Student: The target is the archaeal DNA-directed RNA polymerase subunit Rpo5.

Target sequence: MPKPFKFDVLKHEFVPRHEIMSEEEVEELQEEYDISKEQLPRILNTDPGALSVRARPGDVLRITRKSDTAGQATAYRLCVEASDA

Starting minibinder: QSLRDLILRFFPYAIEFYLYMREFYAGSSSPEKIARQARRSLADYFADFIRDKARKFGLSPSEAEEIIRRYSRALSNGLENGNYSAERIIDSA

This is the structural model for those sequences.
């Protein structure tokens, strides 16, 4: 049986902000870029960023990284099961 | 202020994350695969961290890539072989 996971260990400057997108936000993303979510780059549910927000397979994550020169960079990834990767 | 200090900011958290992954998924169907995937993820996060800090610490792109290669290899090898000391891993690089 899995033990409780301590998410505070994942709060560090090297892990950019991850947010689980709502169903509505995912629909808007798919329409804006004319894509299905299955076309997104993957992120494992065991990735530090995915764990920091307790993402589950099927969730779409918005990943925001601050940059001194570019301001802000946003990426989108589909969370998948580590055993299926 | 030094390169060593920069790496010491990352490695303790990487080791702690890896050990939690080892414990959390010990009973899973494929714990060795998950551990290997965790080591790969940590190497990728290390690379991003070093690239983000490179200019601020006066590193050229080629110097940053060499540091990434050298120390991500040391981290991955250390974790794979049960070495959980950030300082020993750094010294082994």
């Amino acid at each position: 049986m899995p033990k409780p996971f301590k998410f505070d260990v994942l709060k560090h400057e090297f892990v950019p902000r991850h947010e689980i997108m709502s169903e509505e936000e995912v629909e808007e993303l798919q329409e804006e870029y004319d894509i299905s979510k299955e076309q997104l780059p993957r992120i494992l549910n065991t990735d530090p960023g995915a764990l920091s927000v307790r993402a589950r397979p099927g969730d779409v994550l918005r990943i925001t990284r601050k940059s001194d020169t570019a301001g802000q960079a946003t990426a989108y990834r589909l969370c998948v099961e580590a055993s299926d990767a | 202020q030094s390169l060593r200090d920069l790496i010491l900011r990352f490695f303790p958290y990487a080791i702690e994350f890896y050990l939690y992954m080892r414990e959390f998924y010990a009973g899973s169907s494929s714990p060795e695969k998950i551990a290997r995937q965790a080591r790969r993820s940590l190497a990728d996060y290390f690379a991003d961290f070093i690239r983000d800090k490179a200019r601020k610490f006066g590193l050229s792109p080629s110097e940053a890539e060499e540091i990434i290669r050298r120390y991500s290899r040391a981290l991955s090898n250390g974790l794979e072989n049960g070495n959980y000391s950030a300082e020993r891993i750094i010294d082994s690089a």

All structures and binding effects here are model predictions, so experiments might show something different.

What does the binder edit M21->W, in helix 1, do?

Tutor: It is predicted to be strongly deleterious. M21 rests against target T46 and L51, whereas the tryptophan version has no reliable placement on the target. The large ring may not fit there. The working design keeps M21.

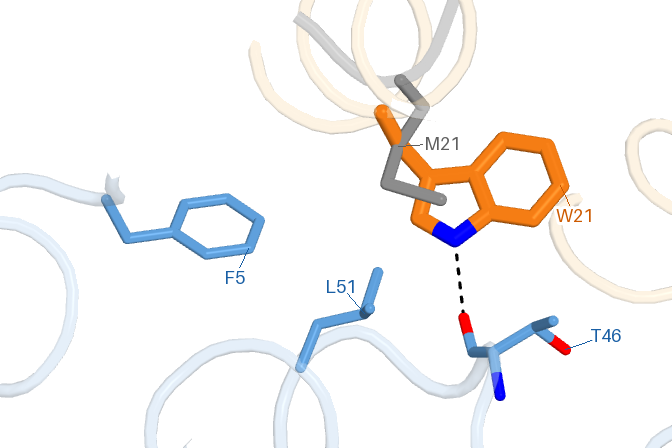
M21->W beside target F5, T46 and L51, with the old side chain gray, the new one orange and target residues blue. In every panel, a dashed line is a polar contact in that particular model; the description keeps to bonds found in a majority of the models.

Student: What about Y13->F, in the same helix?

Tutor: This edit is predicted to be beneficial and enters the working design. Tyrosine touches target H12 and F14, and phenylalanine also reaches F7 and V15. Shedding the hydroxyl probably helps the ring settle into this largely nonpolar patch.

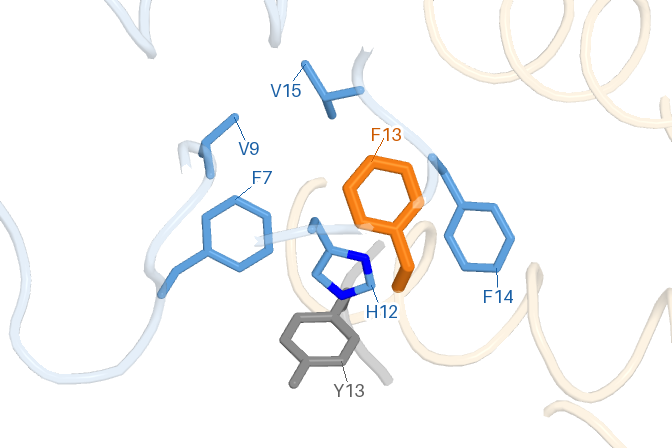
Y13->F among target F7, H12, F14 and V15.

Student: And E16->Y in helix 1 with Q37->Y in helix 2?

Tutor: Together they are predicted to be deleterious, so neither stays. Binder position 16 trades contact with target F7 for V9. Tyrosine at 37 still meets target L44 and A82 but lacks glutamine's hydrogen bond to the A82 backbone. That loss may matter, though either edit could be responsible.

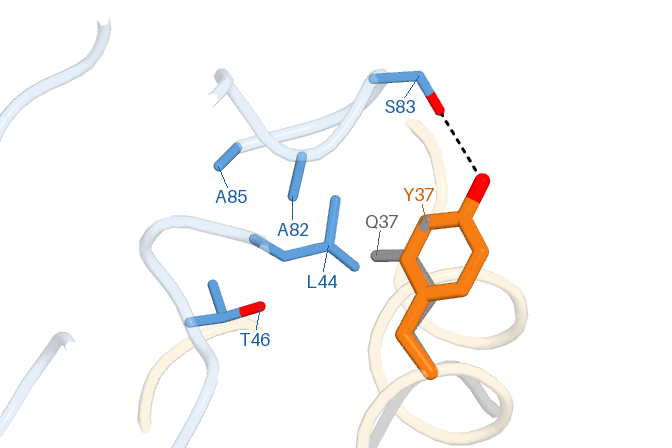
Q37->Y near target L44, T46 and A82.

Student: How does P12->G, in helix 1, fare?

Tutor: The prediction is beneficial, and G12 is carried forward. Neither residue keeps steady contact with the target, although binder R9 now leans on target F14 and binder D52 loses a hydrogen bond to the target's D68 backbone. Proline distorts helices, so removing it may let neighboring side chains sit better.

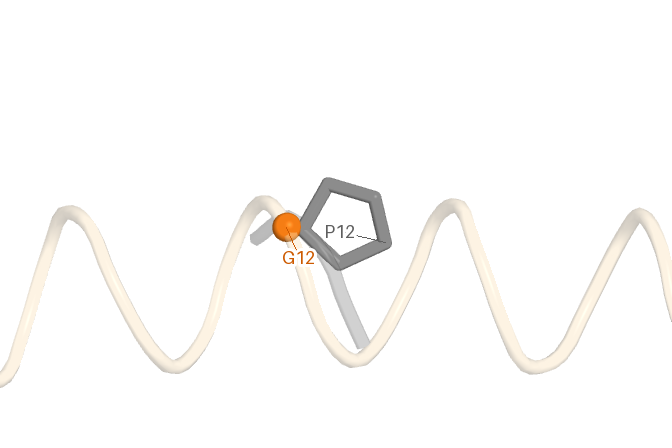
P12->G, with no target residue close enough to draw.

Student: What happens with Y45->N, in helix 2?

Tutor: A strongly deleterious effect is predicted, so Y45 stays. The tyrosine nestles against target V15, P16, D47 and P48, hydrogen bonding to D47 and the G49 backbone. Asparagine keeps only the D47 bond and is presumably too small to fill the site. Binder K33 also loses its bonds to the target backbone at S83 and A85.

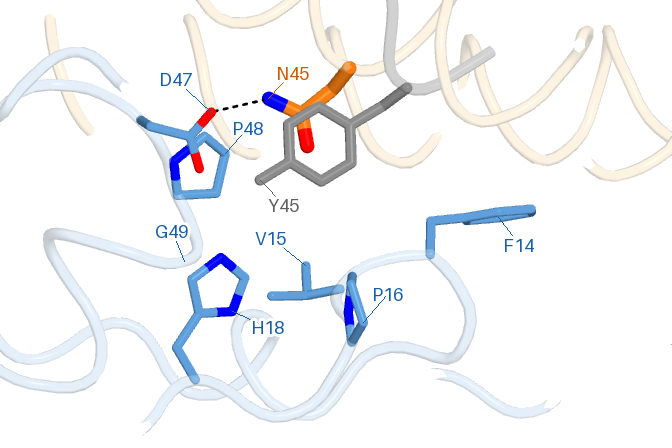
Y45->N among target V15, P16, D47, P48 and G49.

Student: And Q37->L?

Tutor: That is predicted to be strongly deleterious and is discarded. Leucine touches target L44 and T46, but its side chain cannot hydrogen bond to the A82 backbone. Binder F17 and M21 also lose touch with target L51, and M21 with T46, suggesting that the disturbance spreads to helix 1.

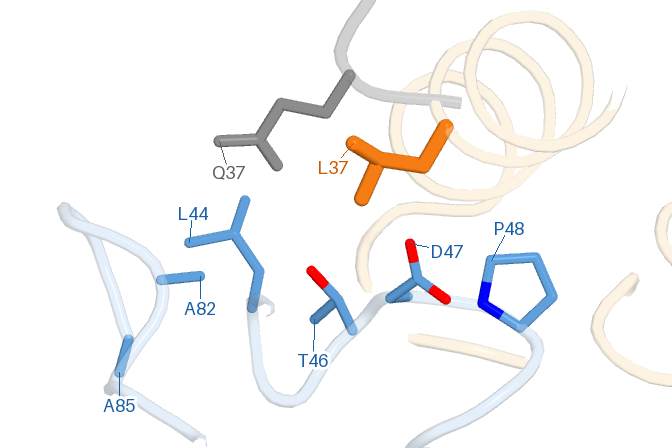
Q37->L near target L44, T46 and A82.

Student: This round pairs Y45->R with D52->W, both in helix 2. What follows?

Tutor: The pair is predicted to be deleterious, leaving the working design unchanged. Arginine forms a salt bridge with target D47, but gives up V15, P16, P48 and G49 and brings its positive charge near target R77. Binder D52 only grazes target K66 and S67, while tryptophan lies against R65 and hydrogen bonds to the K66 backbone.

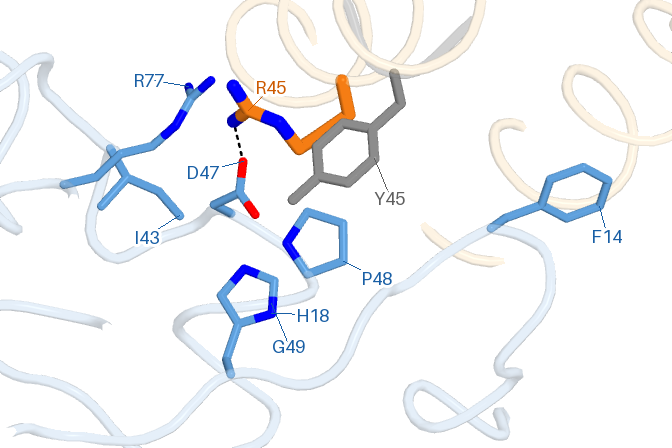
Y45->R near target D47, P48, G49 and R77.

Student: What does D52->I do?

Tutor: It is predicted to be neutral, and D52 remains. Isoleucine gains contact with target R65 while binder M21 loses contact with target L51, changes that may offset each other.

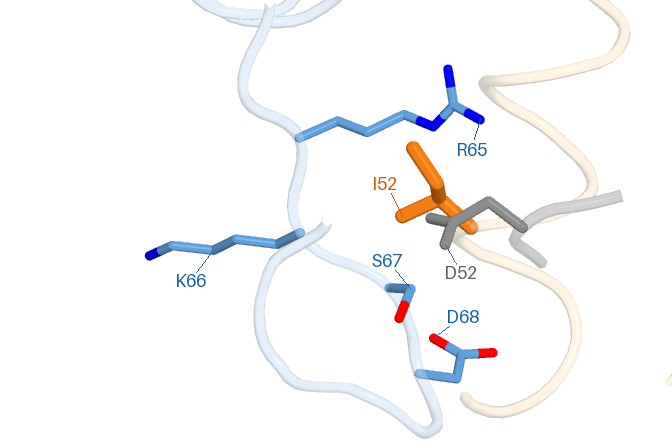
D52->I beside target R65, K66, S67 and D68.

Student: And Y45->R by itself?

Tutor: Alone, it is predicted to be strongly deleterious and is dropped. The salt bridge to target D47 forms again, but apparently cannot make up for the missing ring and the like charge of target R77. Since the paired version suffers less, D52->W seems to soften the damage in that setting.

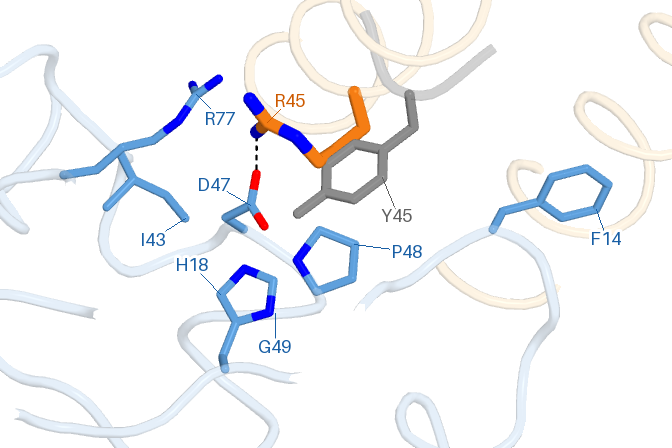
Y45->R beside target F14, D47, P48 and R77.

Student: Back in helix 1, how about F13->I?

Tutor: The predicted effect is deleterious, so F13 stays. Phenylalanine spans target H12, F14 and V15, while isoleucine reaches only F14. Being hydrophobic seems insufficient here without the breadth of a ring.

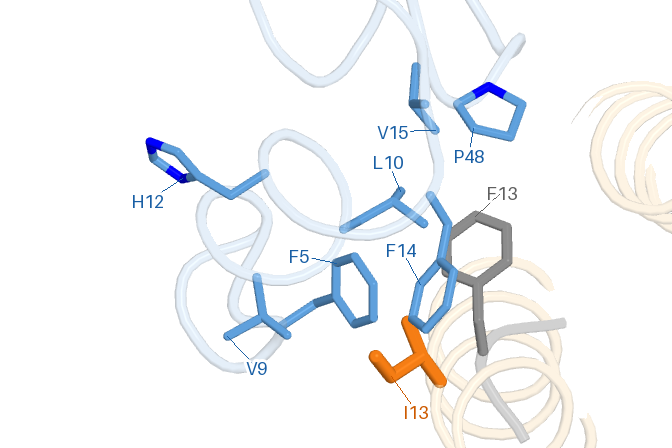
F13->I among target H12, F14 and V15.

Student: What about F10->H, a helical turn earlier?

Tutor: It is predicted to be deleterious and is not kept. Both rings touch target F14, so the contacts explain little, though binder K33 loses its bond to the target's A85 backbone. The more polar histidine may be a poorer partner for a phenyl ring.

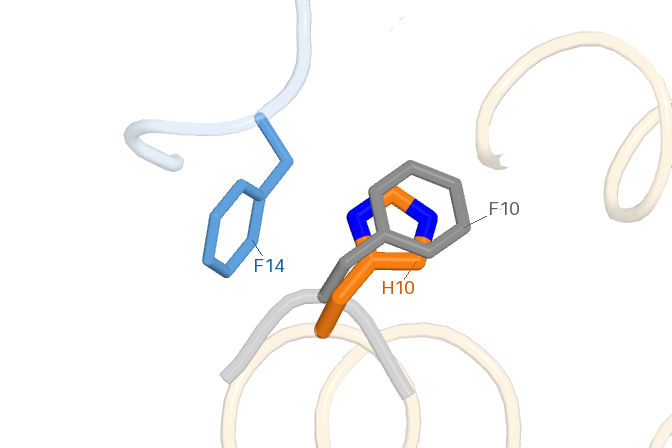
F10->H next to target F14.

Student: How does M21->I turn out?

Tutor: This one is predicted to be beneficial and joins the working design. Isoleucine only brushes target T46 and L51, which methionine contacts more fully, so added contact is not the explanation. A compact, less flexible side chain may be easier to accommodate, which would also fit the tryptophan result.

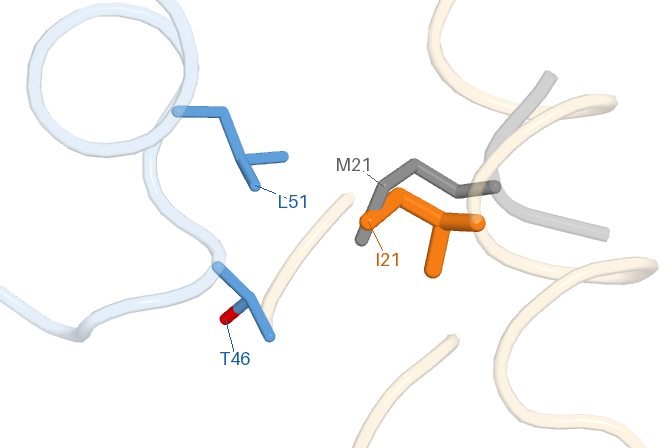
M21->I beside target T46 and L51.

Student: What comes of F24->E in helix 1 with F49->N in helix 2?

Tutor: The combination is predicted to be beneficial, and both are adopted. Binder F24 touches target P2, whereas glutamate has no lasting partner. At 49, asparagine preserves contact with target F14 and adds a hydrogen bond to its backbone. Elsewhere, binder L6 reaches target F14, binder F13 reaches target P48, and binder D52 forms a salt bridge with target R65. The new backbone bond plausibly helps, but this round cannot separate the edits.

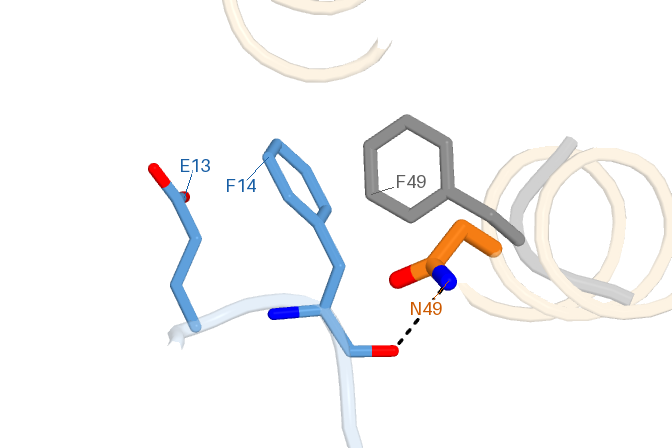
F49->N beside target E13 and F14.

Student: And F13->W?

Tutor: The prediction is neutral, so the working design retains F13. Tryptophan keeps target F14, V15 and P48, exchanging F7 and H12 for L10. The patch seems to accept a larger aromatic ring without rewarding it.

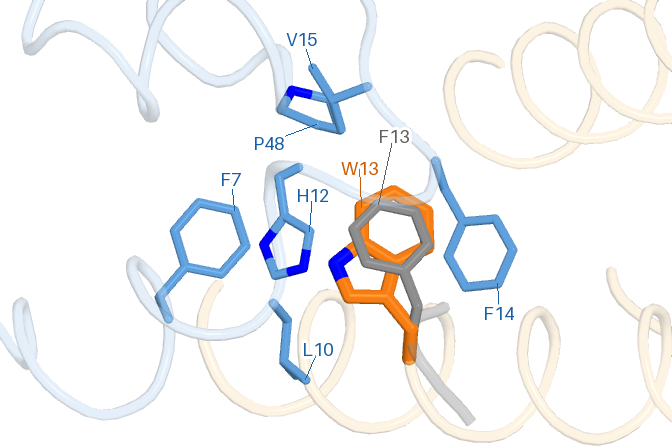
F13->W among target F7, L10, H12, F14, V15 and P48.

Student: What about F13->Q with Y20->M, both in helix 1?

Tutor: They are predicted to be strongly deleterious, and neither is kept. Glutamine touches target H12 and F14 and hydrogen bonds to the E13 backbone, but loses F7, V15 and P48. Binder position 20 moves from target F5 to F7, and the binder shifts on the target. Losing the ring at 13 is a plausible cause, given the isoleucine result, although Y20->M may contribute.

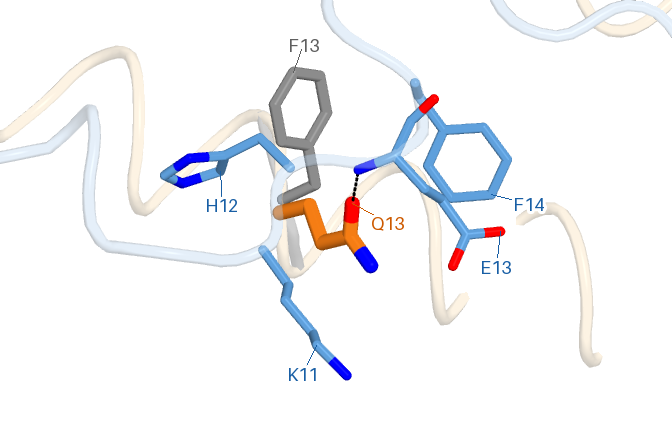
F13->Q near target H12, E13 and F14, with the old binder laid onto the new pose.

Student: And E16->I with Q37->R?

Tutor: This pair is predicted to be deleterious and is set aside. Binder position 16 has no stable contact before or after. Arginine at 37 keeps target L44 and the A82 backbone bond, and adds contact and a backbone bond with A85. These contacts do not explain the decline, and neither edit can be singled out.

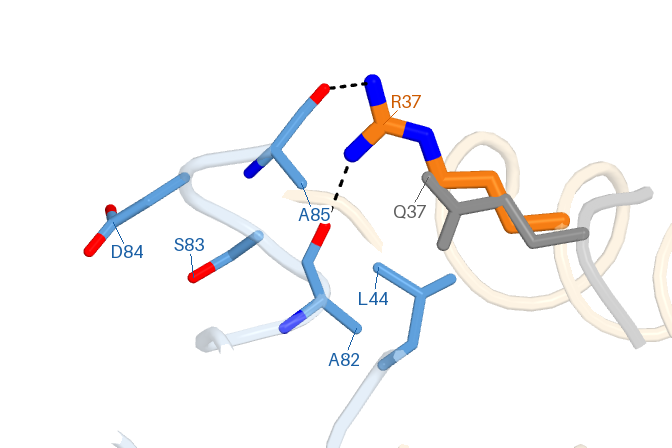
Q37->R near target L44, A82 and A85.

Student: Which design comes out best overall?

Tutor: The one carrying P12->G, Y13->F, M21->I, F24->E and F49->N. It is predicted to be far better than the start, and its interface is modelled with confidence.

Final sequence: QSLRDLILRFFGFAIEFYLYIREEYAGSSSPEKIARQARRSLADYFADNIRDKARKFGLSPSEAEEIIRRYSRALSNGLENGNYSAERIIDSA

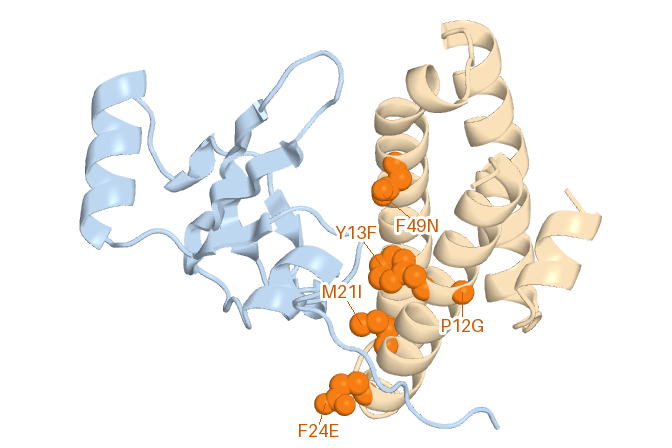
The final complex, with the target pale blue, the binder pale orange and side chains that differ from the start as orange spheres.

Student: So what does this target want from a binder?

Tutor: The predictions favor aromatic rings on helix 1 against the patch around target F14. That means phenylalanine at binder position 10 and phenylalanine or tryptophan at 13, with the unedited F17 covering target P48 and L51 nearby. They also prefer glycine to proline at 12, and compact isoleucine at 21 beside target T46.

On helix 2, they favor binder Y45, which combines a broad ring with hydrogen bonds to target D47 and G49, and binder Q37, whose amide bonds to the target's A82 backbone. Binder N49 offers a similar bond at target F14, though its benefit is seen only alongside E24. The acidic binder residues D48 and D52 pair with target R65.

The edits to avoid, by these predictions, are a bulky tryptophan at 21, histidine at 10, leucine at 37, and those that remove the ring at 13 or 45, even when the replacement offers a hydrogen bond or salt bridge.